# Side-chain substitutions in a nanobody designed against a lipoprotein-like protein

The target was the lipoprotein-like protein of *Synechococcus elongatus*.

Target sequence: MKQFIFASSAAIALLTPTSALASEVWATVYHSSYHNGRTASGERFNYYGYTAASARYPMGTQLQVSRGGRSVTVRVNDRCNCDLDLAYGAMRDLGGHSNWSGPVRVRVLR

Starting nanobody, numbered sequentially along the chain: EVQLVESGGGLVQPGGSLTLSCAASGSIRRFYSAAWYRQAPGKKRELVAGINNSGTPYYMDSVKGRFTISRDNAKNSVYLQMNSLRAEDTAVYYCAAIFWGLGRKQYWGQGTLVTVSS

A model of the two together, with the target as the first chain:
């Protein structure tokens, strides 16, 4: 009489995502006149890109920015005296216009 | 150069009210947008309320129904009415603003202390 030994699979303890630490900040949009200007990172600013200026988040940080059920990933490549100043490309994907300002939710991705 | 000055902070009992003011001076510039932030000891600065260029207010969930933001363009001022104050509202409150014609620069006041304690 043979016994079947069930190898216990380790239950997949998928760590439930910890509550993402998110901050809400007042965001603005770069004026289009900054296009092709030099940023603090040394990169040229692309008005239609997916970058941001910030005094709050370190240079090179990748952020998930959310508004109105939409989200976009941006990289901090510039400095400002501000929490978050977005390239228009990012704000457009969030459903905002080029002169928009208001709250966004920000989660640090790396 | 534009300067922001907050006022109206002080000591208040729980359940009490205060009105914070943020006045712009130093040049004839109108607010594009403004926001109030606060920072409690040992904590990160957090957004409390804001008002955009259309006059649309926004409130964080922790203050909805208790705080009201408003602006008076003729006085170049922004106000935060704080009602039903709680101990967790104790913080230094900062006004932050963007002005027409000054690009992407956000201007900050030096803060006003609000203490909610009996």
């Amino acid at each position: 009489m043979k016994q079947f030994i069930f190898a216990s699979s380790a239950a997949i303890a998928l760590l439930t995502p910890t509550s993402a630490l998110a901050s809400e900040v007042w965001a603005t949009v770069y004026h289009s006149s900054y296009h092709n200007g030099r940023t603090a990172s040394g990169e040229r600013f692309n008005y239609y890109g997916y970058t941001a200026a910030s005094a709050r988040y370190p240079m090179g940080t990748q952020l998930q920015v959310s508004r109105g059920g939409r989200s976009v990933t941006v990289r901090v490549n510039d400095r400002c005296n501000c929490d978050l100043d977005l390239a228009y490309g990012a704000m457009r994907d969030l459903g905002g216009h080029s002169n928009w300002s208001g709250p966004v939710r920000v989660r640090v991705l790396r | 150069e534009v300067q922001l000055v907050e006022s109206g902070g002080g000591l208040v009992q729980p359940g009490g009210s205060l009105t914070l003011s943020c006045a712009a001076s130093g040049s004839i510039r109108r607010f594009y947008s403004a926001a109030w932030y606060r920072q409690a000891p040992g904590k990160k600065r957090e957004l409390v309320a804001g008002i955009n260029n259309s006059g649309t207010p926004y409130y964080m969930d922790s203050v909805k129904g208790r705080f009201t933001i408003s602006r008076d363009n003729a006085k170049n001022s922004v106000y935060l009415q704080m009602n039903s104050l709680r101990a967790e509202d104790t913080a230094v409150y900062y006004c932050a603003a963007i002005f027409w014609g000054l690009g992407r620069k956000q201007y900050w006041g030096q803060g006003t202390l609000v203490t909610v304690s009996s």

All structures and binding outcomes described here were computed, and experiments would be needed to confirm them.

## 1. S33N

Binder S33, in CDR1, lay against target W26 and hydrogen-bonded to it. With S33N, predicted binding was far weaker than for the starting design. No reliable pose emerged, possibly because the larger amide did not fit beside the indole ring.

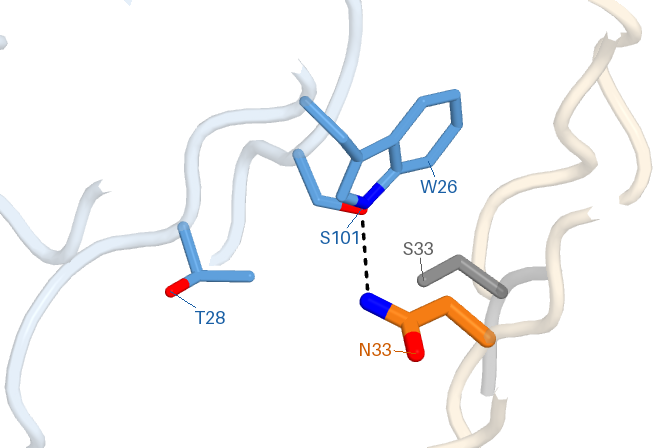
S33N with target W26, T28 and S101, showing the old side chain in gray, the new in orange and target residues in blue. The close-ups each come from a single predicted structure, whose polar contacts are dashed; the text goes by what most predictions agree on, which may be fewer bonds.

## 2. I51V

I51V shortened a CDR2 residue that only grazed target W26. Predicted binding was essentially unchanged, and the starting design was retained. Valine made the same marginal contact, suggesting that the missing methyl group had contributed little.

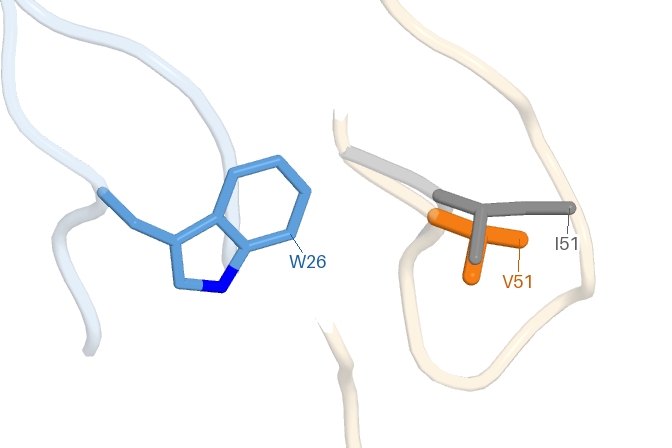
I51V beside target W26.

## 3. Q106F

In CDR3, binder Q106 touched target C82, hydrogen-bonded to the backbone of D83 and used its own backbone to bond with N81. Q106F gave stronger predicted binding and was carried forward. The ring rested against target W26 and C82, and the bonds to N81 survived. Added nonpolar contact probably outweighed the loss of the D83 bond and of a salt bridge between binder R104 and target D85.

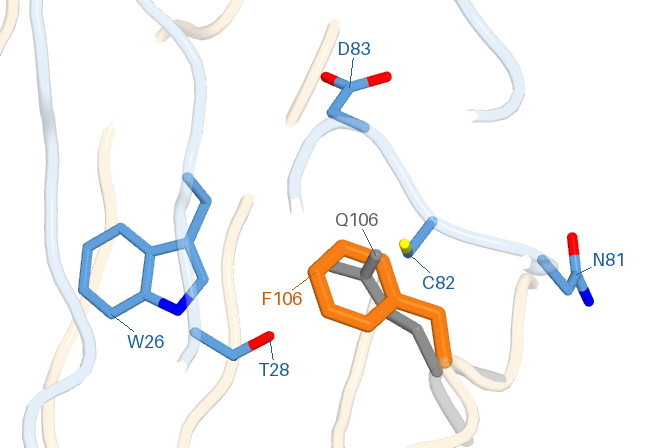
Q106F with target W26, T28, N81, C82 and D83, the old binder superposed on the new pose.

## 4. Y58F

Y58F removed the hydroxyl from a CDR2 tyrosine lying against target W26 and P103. Predicted binding was weaker than for the best design so far. Phenylalanine kept both contacts, and binder R104 even regained its salt bridge, so the contacts did not explain the decline.

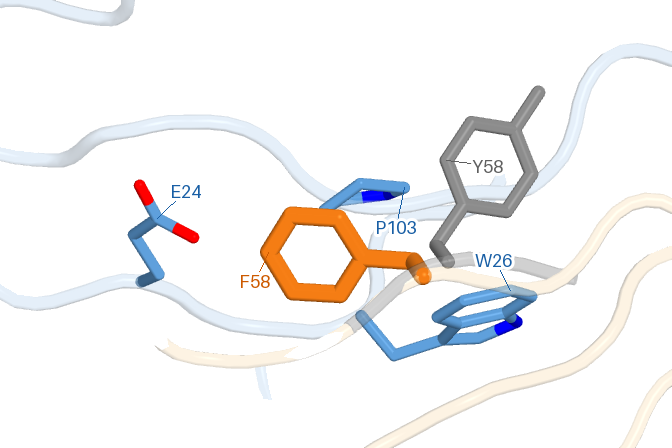
Y58F with target E24, W26 and P103.

## 5. N52G

Binder N52, also in CDR2, contacted target W26. N52G left predicted binding about the same and was not kept. Glycine only brushed target W26 and S101, while binder L47 lost contact with target P103 and binder F106 lost a backbone bond to target N81. The asparagine side chain appeared dispensable.

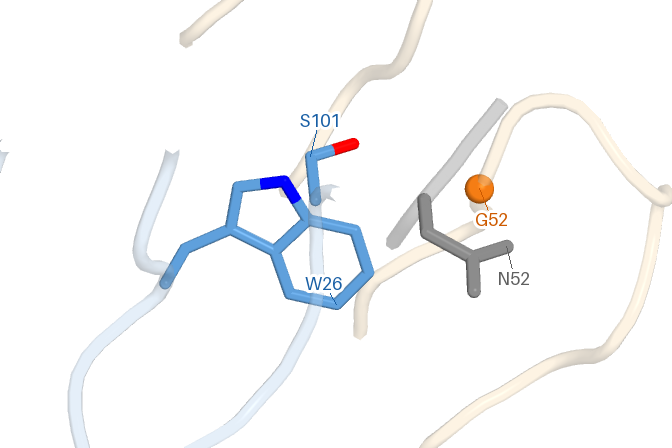
N52G beside target W26 and S101.

## 6. Y32K

Y32K replaced a CDR1 tyrosine that hydrogen-bonded to the backbone of target N99. There was no appreciable change in predicted binding, and tyrosine stayed. Lysine found no stable partner, while binder R104 shifted from target V29 toward Y30, Y34 and D78. The lost bond was perhaps minor, or offset by this rearrangement.

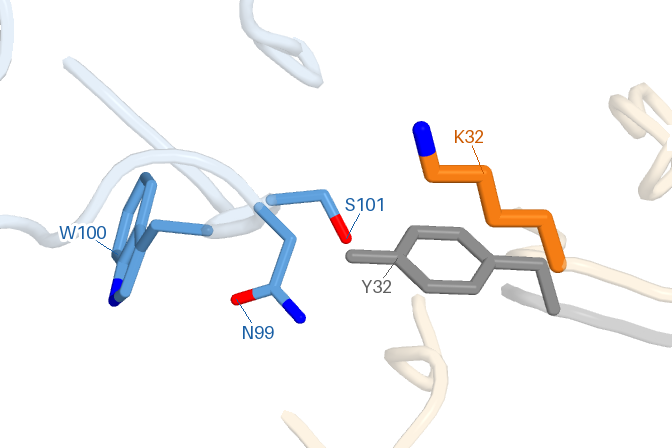
Y32K with target N99, W100 and S101.

## 7. I98F

I98F introduced an aromatic ring where a CDR3 isoleucine touched target T28. Predicted binding became far stronger, making I98F/Q106F the best design so far. F98 still contacted T28, and binder W108 gained a hydrogen bond to the backbone of target N81 as F106 lost one. The larger side chain may have covered T28 more fully, although the contacts alone did not account for so large a gain.

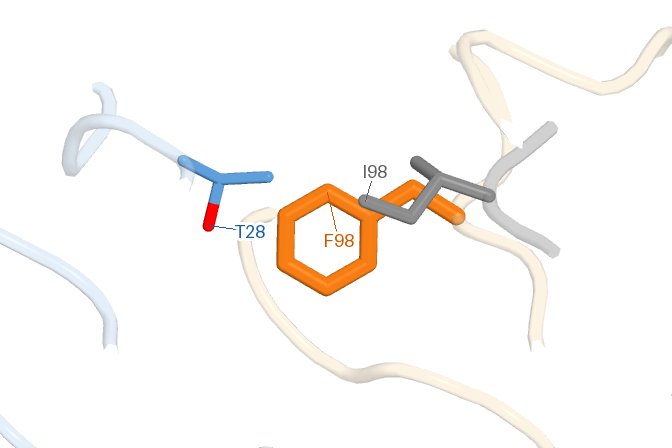
I98F beside target T28.

## 8. R104F

Binder R104, in CDR3, lay against target Y30 and formed a salt bridge with D85. After R104F, predicted binding remained comparable, so arginine was retained. F104 touched target Y34 and D85 and bonded to Y34 through its backbone, while binder W100 reached target H31 and N99. These contacts may have compensated for the lost charge pair.

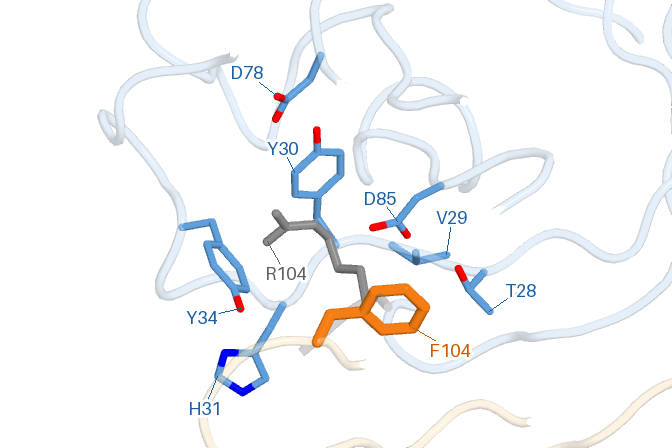
R104F among target residues including Y30, H31, Y34 and D85.

## 9. S33Y

S33Y placed a phenol ring where the binder's serine touched target W26 and now hydrogen-bonded to both W26 and S101. Predicted binding was far weaker, and the binder could not be placed with confidence. Retaining a hydroxyl was apparently of little use on so bulky a side chain.

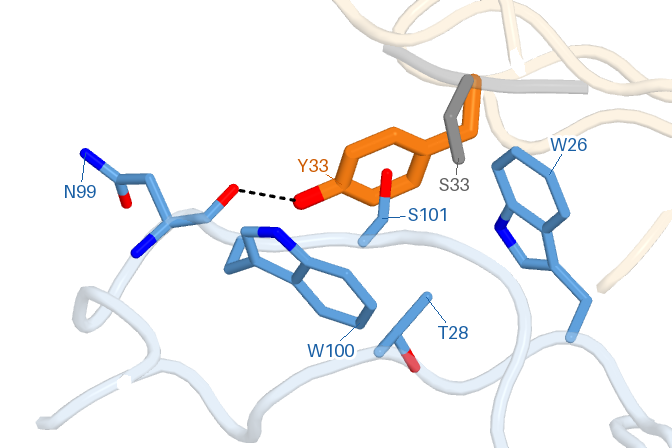
S33Y with target W26, T28, N99, W100 and S101.

## 10. S33F

S33F exchanged the same serine, with its bonds to target W26 and S101, for a nonpolar ring. This design also had far weaker predicted binding. F33 contacted target W26 and T28 but made neither hydrogen bond, and binder Y32, F106 and W108 lost interactions with target N99, T28 and N81, respectively. Together with the asparagine and tyrosine designs, this suggested a confined site suited to a small polar residue.

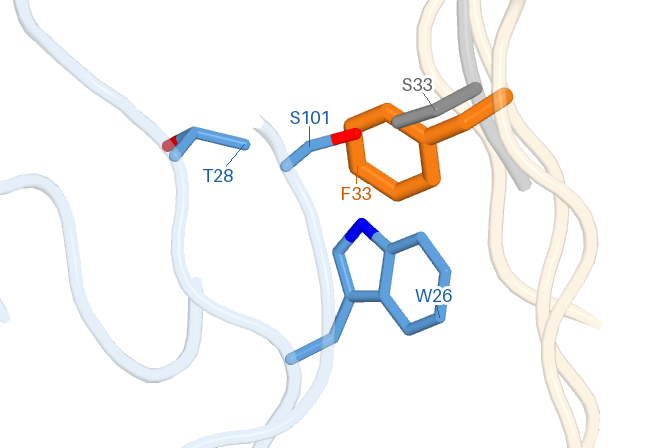
S33F with target W26, T28 and S101.

## 11. R104Y

R104Y substituted tyrosine for the arginine that contacted target Y30 and paired with D85. Predicted binding stayed level, and the substitution was not adopted. Y104 leaned on target Y34, while binder R45 lost both a salt bridge to target D83 and a close approach to the like-charged R56. As with phenylalanine, aromatic contact seemed an even trade for arginine's interactions.

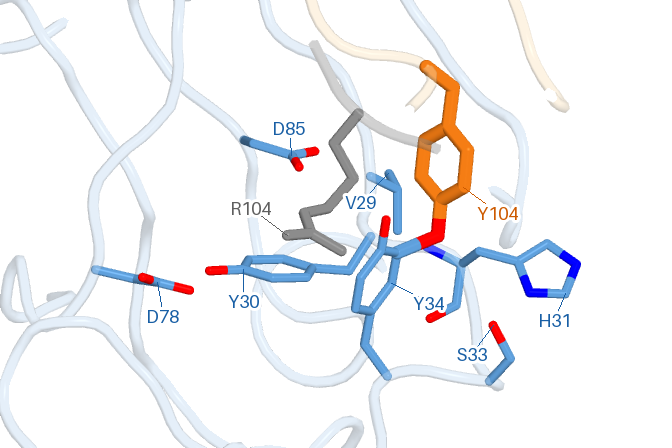
R104Y among target residues including Y30, Y34, D78 and D85.

## 12. L102Y

Binder L102, in CDR3, made only glancing contact with target Y34. L102Y produced stronger predicted binding and joined I98F/Q106F in the best design so far. Tyrosine settled against Y34, binder W100 gained contacts with target H31 and N99, and binder Y32 added a hydrogen bond to N99, although F106 lost one to target N81. The aromatic pairing probably helped seat the loop against the target.

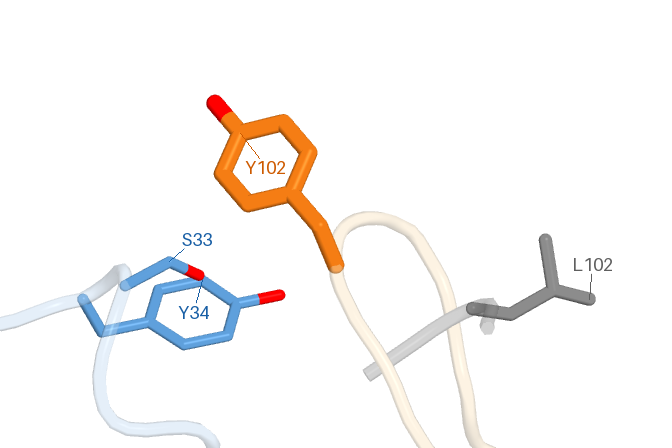
L102Y with target S33 and Y34, the old binder superposed on the new pose.

## 13. F98G

F98G removed the binder side chain covering target T28. Predicted binding was weaker, so phenylalanine remained. Glycine made no lasting contact, and binder Y32 and W100 lost their hold on target N99 and H31, respectively, though R104 gained contacts. Like the isoleucine comparison, this suggested that bulk here helped support the interface.

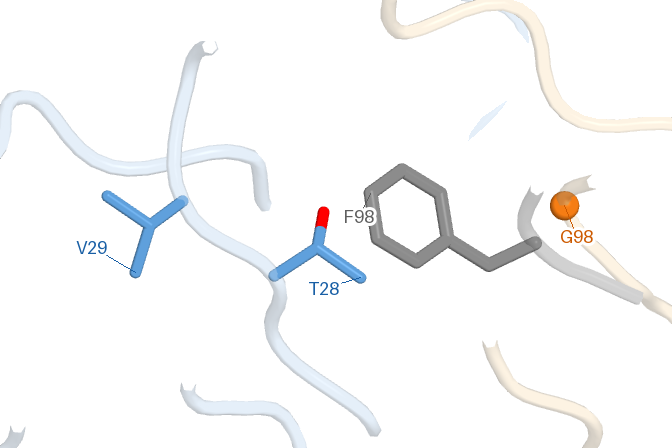
F98G beside target T28 and V29.

## 14. G50E

G50E added an acidic side chain at a CDR2 glycine that scarcely touched target W26. The result was far weaker predicted binding, with no dependable pose. Glycine may have left room for the tryptophan that glutamate then obstructed.

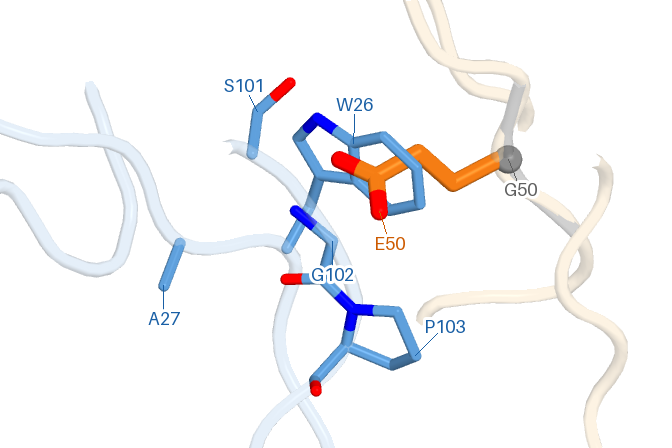
G50E superposed on the earlier design's pose, with target W26, A27, S101, G102 and P103.

## 15. G50R

G50R put a long, basic side chain at the same position beside target W26. Again, predicted binding was far weaker and the pose uncertain. Because opposite charges fared alike, crowding or the cost of burying a charge was a likelier cause than the sign of that charge.

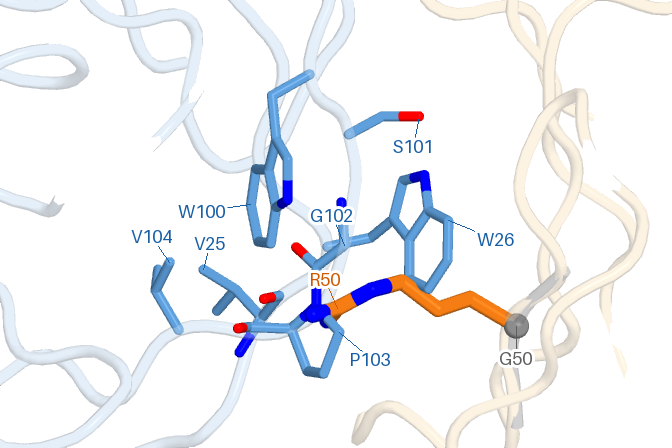
G50R superposed on the earlier design's pose, among target residues including V25, W26, S101 and P103.

## 16. F106N

Binder F106 now lay against target T28, C80, N81, C82 and D85. With F106N, predicted binding was weaker than for the best design so far. Asparagine made only a backbone hydrogen bond to N81, binder Y102 lost contact with target Y34, and binder K105 lost its salt bridge to target D85. Neither amide tried here matched phenylalanine, consistent with a patch that favored a broad nonpolar surface.

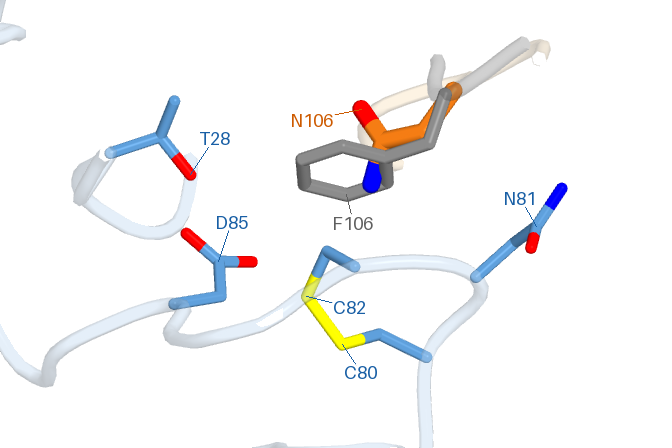
F106N with target T28, C80, N81, C82 and D85.

## The best design and what the predictions favored

The best design overall was I98F/L102Y/Q106F, with a confidently modelled interface and far stronger predicted binding than the start.

Final sequence: EVQLVESGGGLVQPGGSLTLSCAASGSIRRFYSAAWYRQAPGKKRELVAGINNSGTPYYMDSVKGRFTISRDNAKNSVYLQMNSLRAEDTAVYYCAAFFWGYGRKFYWGQGTLVTVSS

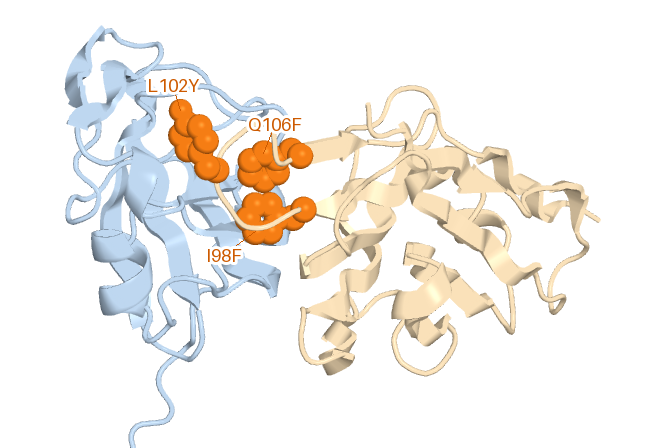
The final complex, with the target in pale blue, the binder in pale orange and the I98F/L102Y/Q106F side chains as orange spheres.

The predictions favored a binder that enclosed target W26, using S33, A35, Y37, L47 and Y58, and extended aromatic CDR3 side chains over the neighboring surface. Phenylalanine was preferred at binder position 98 against target T28, tyrosine at 102 against target Y34, and phenylalanine at 106 against target C80 to C82. Binder positions 32, 51, 52 and 104 tolerated the substitutions tried, without benefit.

The predictions argued most strongly against enlarging the small binder residues beside target W26, favoring a hydrogen-bonding serine at 33 and glycine at 50. They also disfavored removing the hydroxyl of binder Y58, removing the side chain at 98, or placing a polar amide at 106.